# Side-chain substitutions in a minibinder against SdhE

A tyrosine, offering both an aromatic ring and a hydrogen-bonding hydroxyl, marks a largely helical site on the FAD assembly factor SdhE of Francisella tularensis subsp. tularensis.

Target sequence: MLIKNNDLIFSSVDKIKYSARRGMLELDIILAPYLNNCYMHEDLANKKLFVEFLTSEDSDMFDWLFKGVTPPQRYQQLIDKIIKEKKKFNQTKLK

Starting binder, 64 residues in three helices: SEESKYEAARKMGILLFMAFGGNIEKALKEYILVVKDVINMSEEELKEFFEEIVKEVKEVLENQ

Modelled complex:
């Protein structure tokens, strides 16, 4: 228990810090307007769809959100909302 | 895969903790509600995992 918890804690802290500075920052930035403005108002099915979307590979999420690659149909509405909310946020902030 | 499952659960836990402004009780209720059926983890596993994430995030923030 103690050794397993210590190993998990140390590994998790390093991964959290690293993710926040690289992968999490990019995804955080584009996802944050959707989370702040839309997510809590979604019905349960759409909230679970968002969790399912997060199970996608990081490279796939990046392609869909940043590179304009066509996502699977079930994610199209979600991704359109995410991108729309990010664009609205950018318009209220220079750059 | 099982790695993608744990990665999604971790990402969602961090995002909900941040979105609820650190209100752990509200964040945990939402976490269990939306994650349990999608990732197929037990409520006990989700609670333990979420609490570990919150503990680690709090320690990082307090050590700024």
């Amino acid at each position: 228990m103690l050794i397993k918890n210590n190993d998990l804690i140390f590994s998790s802290v390093d991964k959290i810090k690293y993710s926040a500075r690289r992968g999490m920052l990019e995804l955080d930035i584009i996802l944050a307007p959707y989370l702040n403005n839309c997510y809590m108002h979604e019905d349960l099915a759409n909230k679970k769809l968002f969790v399912e979307f997060l199970t996608s590979e990081d490279s796939d999420m990046f392609d869909w959100l940043f590179k304009g690659v066509t996502p699977p149909q079930r994610y199209q509405q979600l991704i359109d909302k995410i991108i729309k909310e990010k664009k609205k946020f950018n318009q209220t902030k220079l750059k | 895969s099982e790695e993608s499952k744990y990665e999604a659960a971790r990402k969602m836990g961090i995002l909900l903790f941040m979105a609820f402004g650190g209100n752990i009780e509200k964040a945990l209720k939402e976490y269990i509600l939306v994650v349990k059926d999608v990732i197929n983890m037990s409520e006990e596993e989700l609670k333990e995992f979420f609490e570990e994430i919150v503990k680690e995030v709090k320690e990082v923030l307090e050590n700024q």

All structures and outcomes here were computed, and no verdict on binding was checked by experiment.

At the start, that tyrosine, target Tyr39, lay against binder Met12 and Leu16 from helix 1 and hydrogen-bonded to Glu30 from helix 2. Binder Val34, Val35, Val38 and Ile39 gathered around target Val51. Each design was made from, and compared with, the best so far, called the template. Residues below belong to the binder unless assigned to the target.

## Design 1: D37N, I39K, E62D

Together, D37N, I39K and E62D were predicted to be strongly deleterious. Asp37 had formed a salt bridge with target Lys48, Ile39 had touched target Val51, and Glu62 had lacked a steady partner. The new binder could not be placed reliably, perhaps because it lost an ion pair while bringing charge to a nonpolar patch.

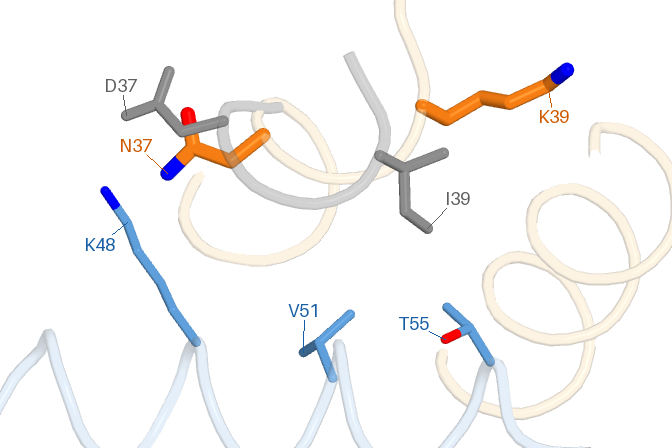
D37N and I39K are shown with target Lys48, Val51 and Thr55, with old side chains gray, new ones orange and target residues blue. Each close-up shows one of several predicted models, with close polar atoms joined by dashes; a bond that most other predictions lack is treated as absent in the text.

## Design 2: S4L, K11R

With S4L and K11R, the binder was predicted to bind far better and became the template. In helix 1, Ser4 and Lys11 had only grazed the target. In the shifted pose, Leu4 rested against target Glu57, while Arg11 lay against target Leu54 and formed a salt bridge with target Asp58. Arginine's broad guanidinium group plausibly suited this mix of acidic and nonpolar neighbors, although neither substitution was tested alone.

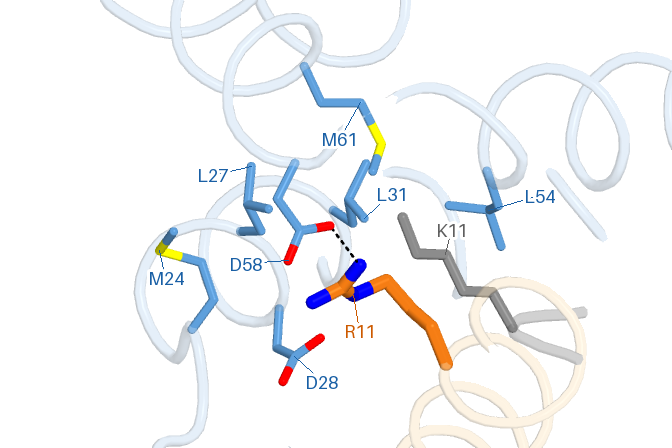
K11R is shown among target Leu27, Asp28, Leu54 and Asp58.

## Design 3: Y31I, D37E, N40G

The combination of Y31I, D37E and N40G was probably inferior by the score. Glu37 kept the salt bridge to target Lys48 and added packing, while positions 31 and 40 stayed out of contact. As the pose moved, Leu15 left target Phe50 and Arg10 changed partners, so no single cause stood out.

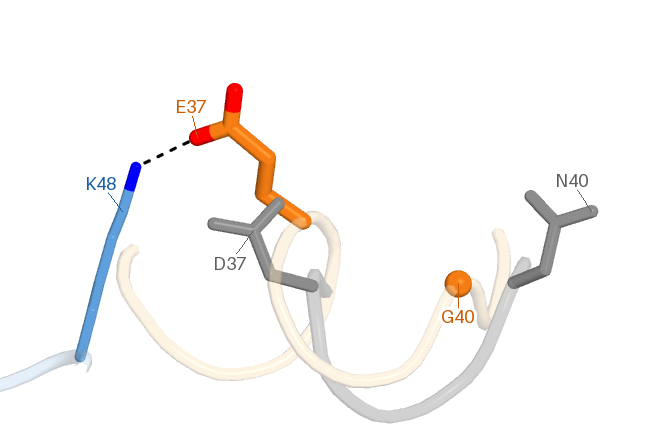
D37E and N40G are shown with target Lys48.

## Design 4: M18F, I24E, V54A

M18F, I24E and V54A were predicted to be neutral as a set. None of the original residues had held a steady contact. Phe18, in helix 1, now reached target Phe10, Asp14, Lys15 and Tyr18, but this added surface brought no net advantage, and the template stood.

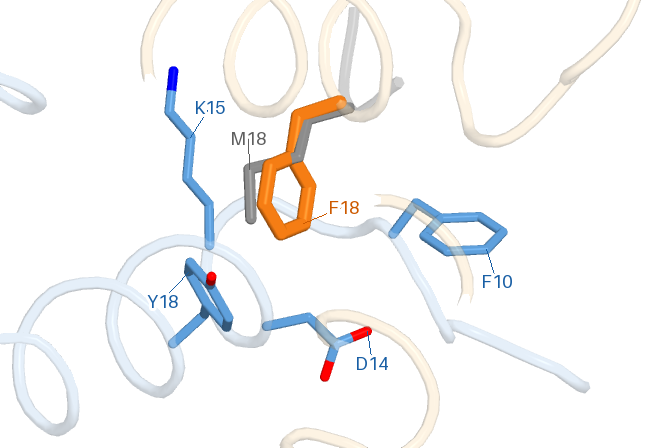
M18F is shown with target Phe10, Asp14, Lys15 and Tyr18.

## Design 5: E3A, M18F, E51K

A design carrying E3A, M18F and E51K roughly matched the template in silico and was not kept. Ala3 gave up a faint contact with target Lys15, and position 51 remained uninvolved. Phe18 found the same patch as before, suggesting that covering it was worth little.

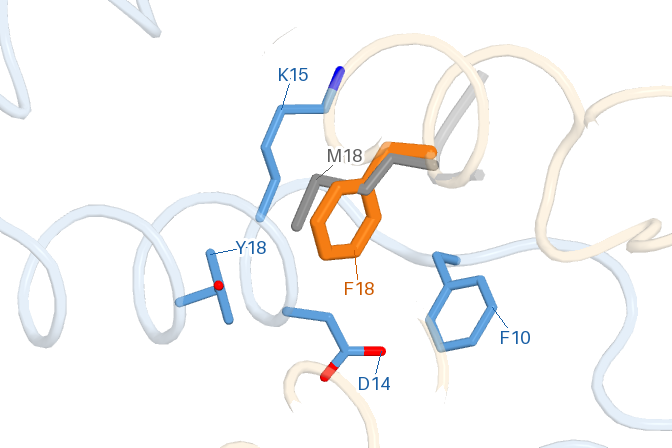
M18F appears beside target Phe10, Asp14, Lys15 and Tyr18.

## Design 6: D37E, I53T, V60A

D37E, I53T and V60A were predicted to be slightly beneficial and were carried forward. The longer Glu37 lay along target Lys48 while preserving the salt bridge, and Val38 regained contact with target Lys48 and Glu52. In helix 3, Ala60 lost the valine's contacts with target Ala20 and Arg21, and position 53 had none. Helix 2 may have settled more snugly, though D37E had also appeared in the probably inferior design 3.

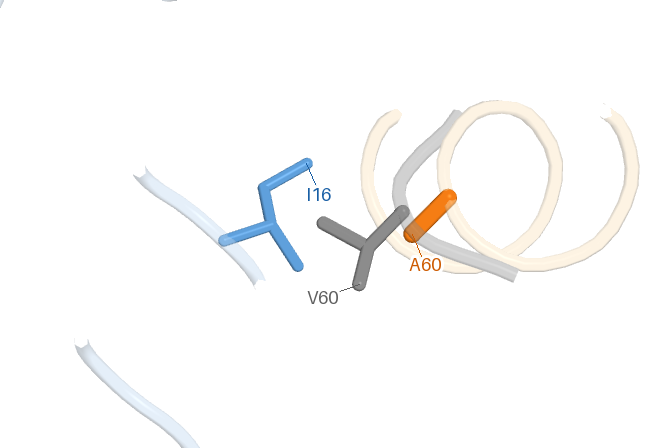
V60A is shown with target Ile16.

## Design 7: A19G, I39L, E62A

Predicted binding was about unchanged by A19G, I39L and E62A, so the template stayed. Like their predecessors, Gly19 skimmed target Leu35 and Asn36, Leu39 brushed target Val51, and Ala62 had no partner. Arg11 lost a salt bridge that the template made with target Asp28, and Leu15 left target Leu31 and Leu35, but new helix 1 contacts may have compensated.

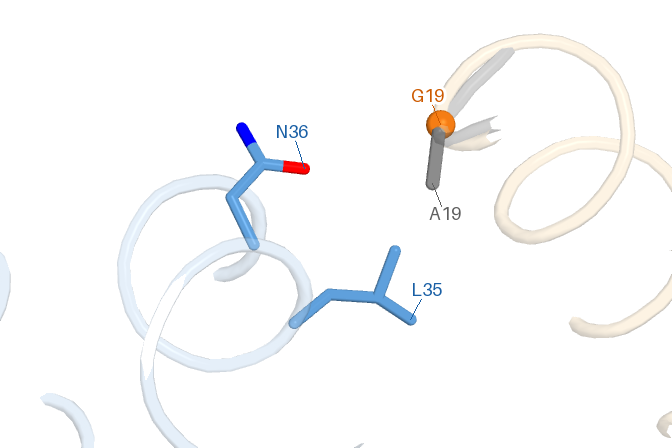
A19G is shown with target Leu35 and Asn36.

## Design 8: A19G, V35S, K55R

The binder with A19G, V35S and K55R underperformed in silico. Gly19 and Ser35 made only glancing contacts, and Arg55 made no lasting one. The cost may have come from the altered pose, which separated Leu15 from target Leu31 and loosened Glu37's packing against target Lys48.

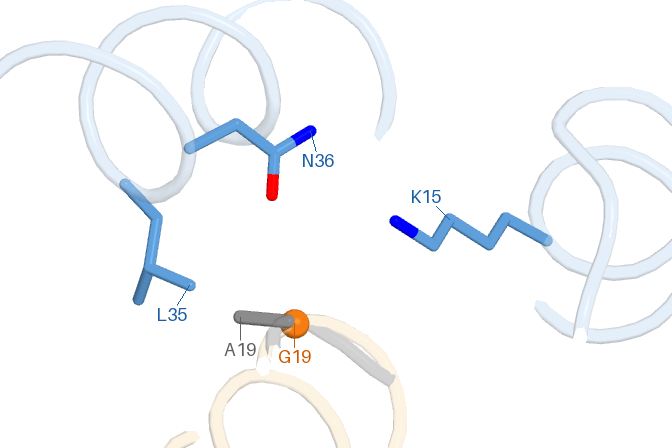
A19G appears with target Lys15, Leu35 and Asn36.

## Design 9: L4A, R11K, V38I

L4A, R11K and V38I gave a design predicted to bind far worse. The template's Arg11 had touched target Leu27 and Leu54 and bridged target Asp28 and Asp58. Lys11 reached target Met24 but lost target Leu27 and Asp28, plausibly because a compact ammonium group cannot span carboxylates as guanidinium can. Ala4 also lost target Glu57, and Ile38 lost target Lys48, so the blame could not be apportioned.

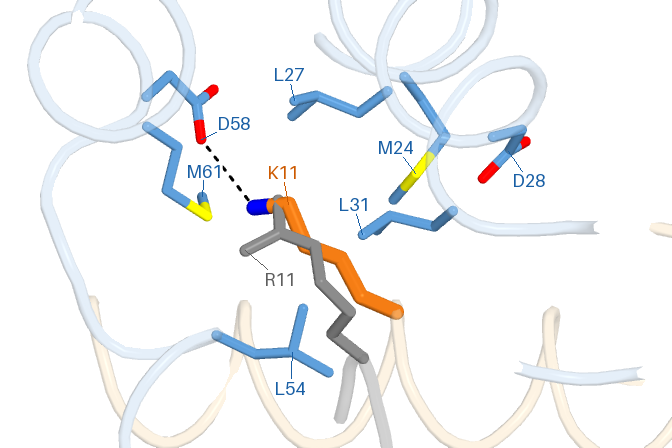
R11K is shown among target Met24, Leu27, Asp28, Leu54 and Asp58.

## Design 10: R11K, V38L, A60V

By the score, the design with R11K, V38L and A60V was inferior. Lys11 retained only the salt bridge to target Asp58. Leu38 traded target Lys48, Val51 and Glu52 for target Thr55, and Val60 returned to target Arg21. This again suggested a preference for arginine at 11, valine at 38, or both.

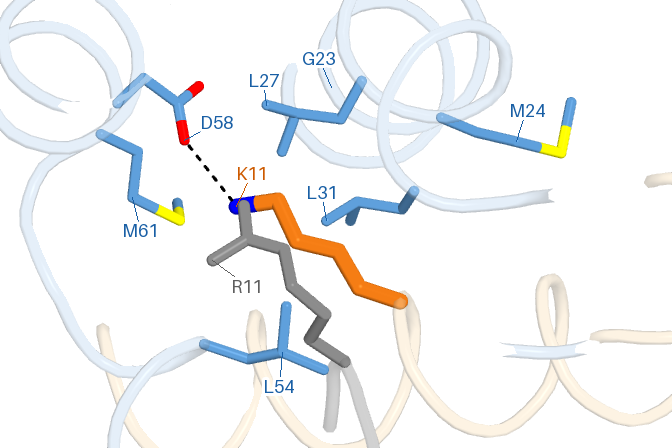
R11K appears with target Leu27, Leu54 and Asp58.

## Design 11: E59I, N63L

The pair E59I and N63L was predicted to be deleterious. Neither helix 3 position had engaged the target, and only Leu63 now did, at target Phe10. Meanwhile Leu15 lost target Leu31, so peripheral packing may have come at the expense of a more central contact.

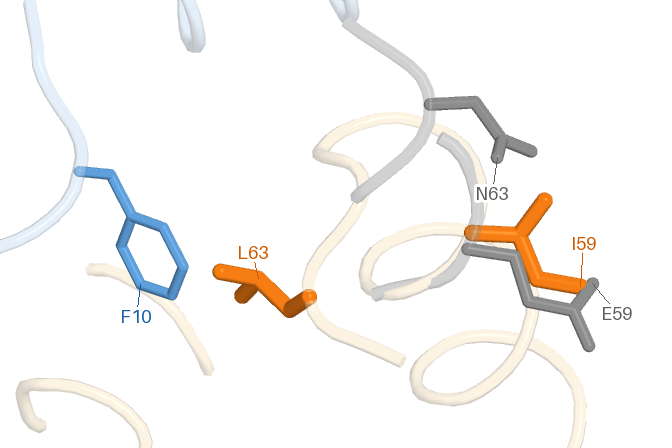
N63L and E59I are shown with target Phe10.

## Design 12: L4N, E37Q, V38Y

After L4N, E37Q and V38Y, the binder was predicted to bind worse. Asn4 replaced leucine's packing with hydrogen bonds to target Glu57 and the backbone of target Thr55. Gln37 exchanged the salt bridge to target Lys48 for a hydrogen bond, and Tyr38 kept valine's partners while bonding to that lysine's backbone. Such bonds compete with water and may not have repaid the lost charge pairing and nonpolar contact.

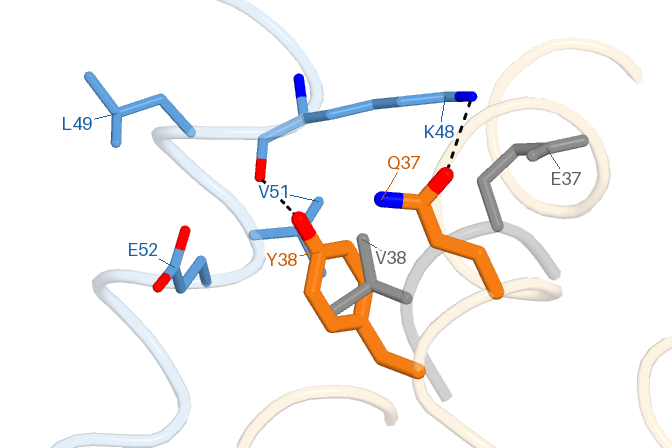
V38Y and E37Q are shown with target Lys48, Val51 and Glu52.

## Design 13: A8W, A60M

A8W with A60M underperformed severely in silico. No dependable binding geometry emerged. Ala60 had been clear of the target, whereas Ala8 had sat directly against target Leu54 and Thr55. The likeliest explanation was that a bulky indole could not fit where a methyl group had.

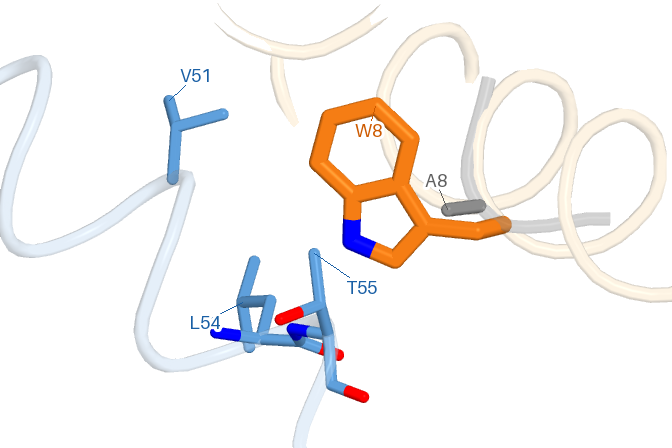
A8W is shown with target Val51, Leu54 and Thr55.

## Design 14: K47R, E62A

K47R and E62A were predicted to be slightly deleterious. Both helix 3 positions lacked steady target contacts before and after. Leu15 slipped away from target Leu31 and Phe50, but the contacts did not explain how these substitutions would cause that.

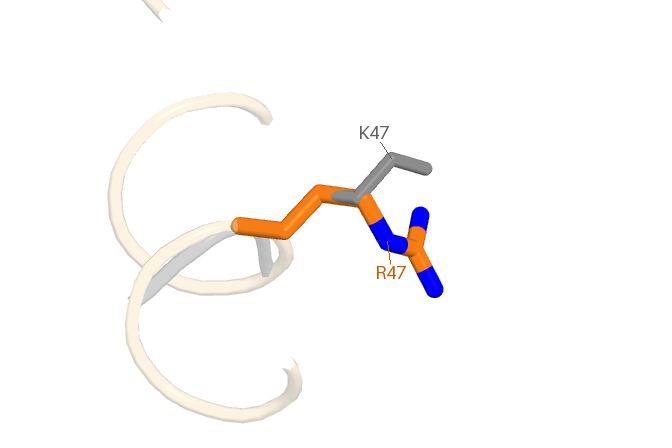
K47R is shown with no target residue near enough to draw.

## Design 15: E7S, G13A, A19G

The design combining E7S, G13A and A19G outperformed the template in silico and replaced it. Glu7 had lacked a steady partner, whereas Ser7 hydrogen-bonded to target Arg21 through both side chain and backbone. The substitution also removed a negative charge that had lain near target Asp58 in the starting complex. Ala13 made no contact but may have steadied helix 1, and Gly19 still skimmed target Leu35 and Asn36. The gain came even though Glu37 lost its salt bridge.

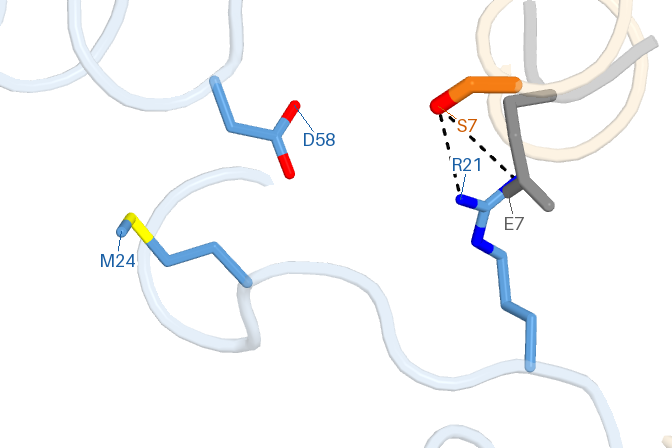
E7S is shown with target Arg21, Met24 and Asp58.

## Design 16: L16Y, N63Y, Q64Y

Introducing L16Y, N63Y and Q64Y made the design far inferior by the score. Leu16 had rested against target Leu35, but Tyr16 met target Met40 and hydrogen-bonded to target Tyr39. Glu30 lost its own hydrogen bond and packing with that tyrosine, suggesting that the larger ring had displaced it. Tyr63 and Tyr64 found no steady partners.

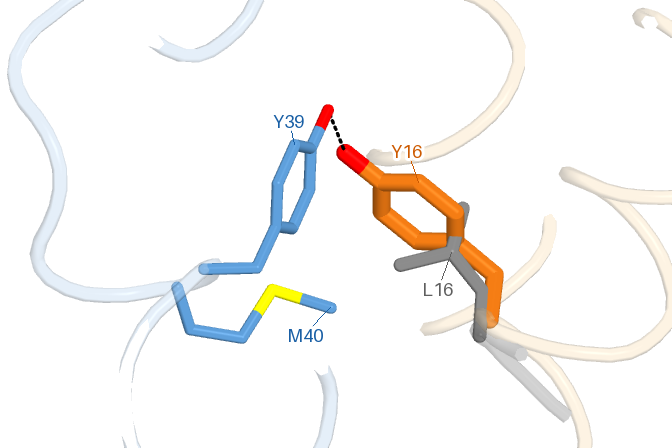
L16Y is shown with target Tyr39 and Met40.

## Design 17: V35S, I39L, F49T

V35S, I39L and F49T were predicted to be beneficial and entered the template. Leu39 settled against target Val51, which Ile39 had only brushed, while position 35 stayed marginal and position 49 out of contact. Leu33 regained target Leu44, and Glu37 recovered its salt bridge to target Lys48. Helix 2 seemed better seated, but I39L and V35S had appeared in neutral and inferior designs respectively, so any benefit from them probably depended on context.

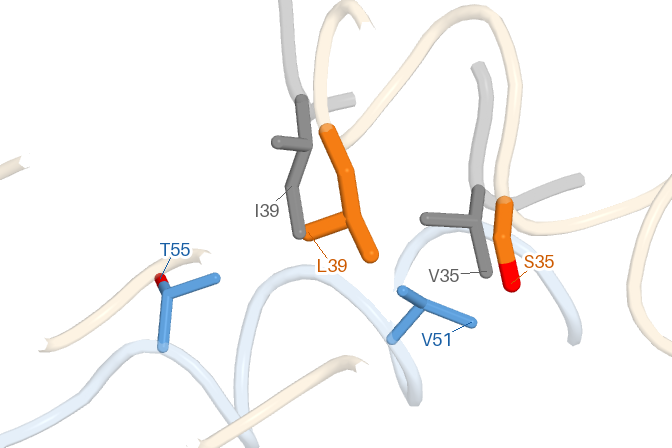
I39L and V35S are shown with target Val51 and Thr55.

## Design 18: V34Q, A60Y, Q64D

The binder bearing V34Q, A60Y and Q64D was predicted to bind far worse. Its position on the target became uncertain. Val34 had nestled against target Lys47 and Val51, while Ala60 and Gln64 had made little or no contact. A longer, polar glutamine at 34 was therefore the chief suspect, although bulk at 60 had also accompanied the loss of a reliable pose in design 13.

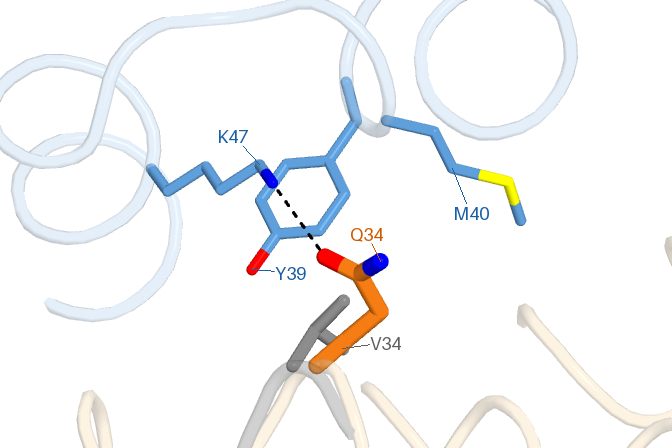
V34Q is shown with target Tyr39, Met40 and Lys47.

## Design 19: M18F, E44N, K47R

The predicted effect of M18F, E44N and K47R was neutral, leaving the template in place. Met18 had grazed target Ile9, whereas Phe18 held no steady contact, nor did positions 44 and 47. Once more, a design with phenylalanine at 18 offered no advantage.

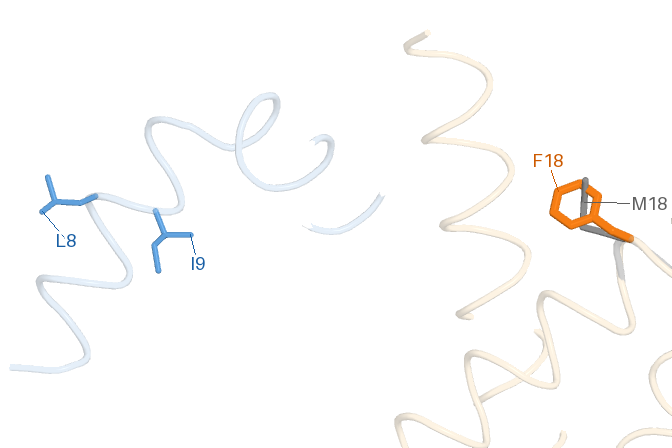
M18F is shown with target Leu8 and Ile9.

## The accumulated substitutions

Design 17 was the best overall, with a confidently modelled interface, and was predicted to bind far better than the start. It carried S4L, E7S, K11R, G13A, A19G, V35S, D37E, I39L, F49T, I53T and V60A.

Final sequence: SEELKYSAARRMAILLFMGFGGNIEKALKEYILVSKEVLNMSEEELKETFEETVKEVKEALENQ

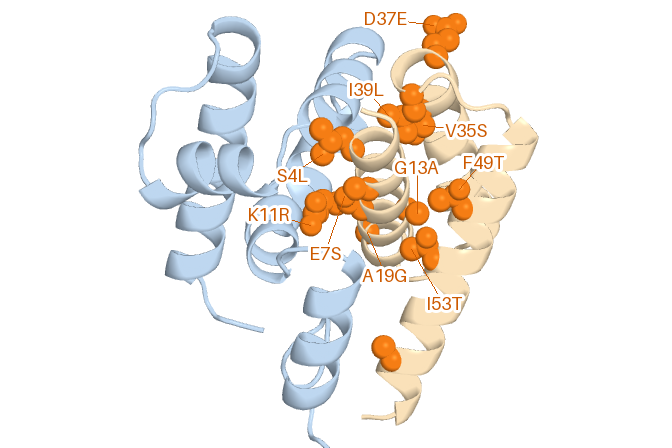
The final complex is shown with the target pale blue, the binder pale orange and side chains that differ from the start as orange spheres.

## What the predictions favored

Helices 1 and 2 carried most of the interface. Because substitutions came in groups, the preference at any one position remained an inference. On helix 1, the predictions favored Arg11 between target Asp28 and Asp58, together with Leu4 against target Glu57, and a small Ala8 facing target Leu54 and Thr55. Met12 and Leu15, never varied, covered the nonpolar surface around target Phe50. A small, uncharged serine at 7 accompanied a gain, although its hydrogen bonds were not among the final contacts.

On helix 2, the favored arrangement placed aliphatic Val34, Val38 and Leu39 around target Val51, with Leu33 against target Leu44. Acidic side chains bordered this patch: Glu30 engaged target Tyr39 and Lys47, and Glu37 paired with target Lys48.

The predictions argued against large aromatics at 8 and 16, lysine at 11 or 39, glutamine at 34, neutral amides at 37, and anything larger than valine at 38. Extra peripheral packing from positions 18 and 63 brought no predicted gain, and poses that drew Leu15 away from target Leu31 usually fared worse.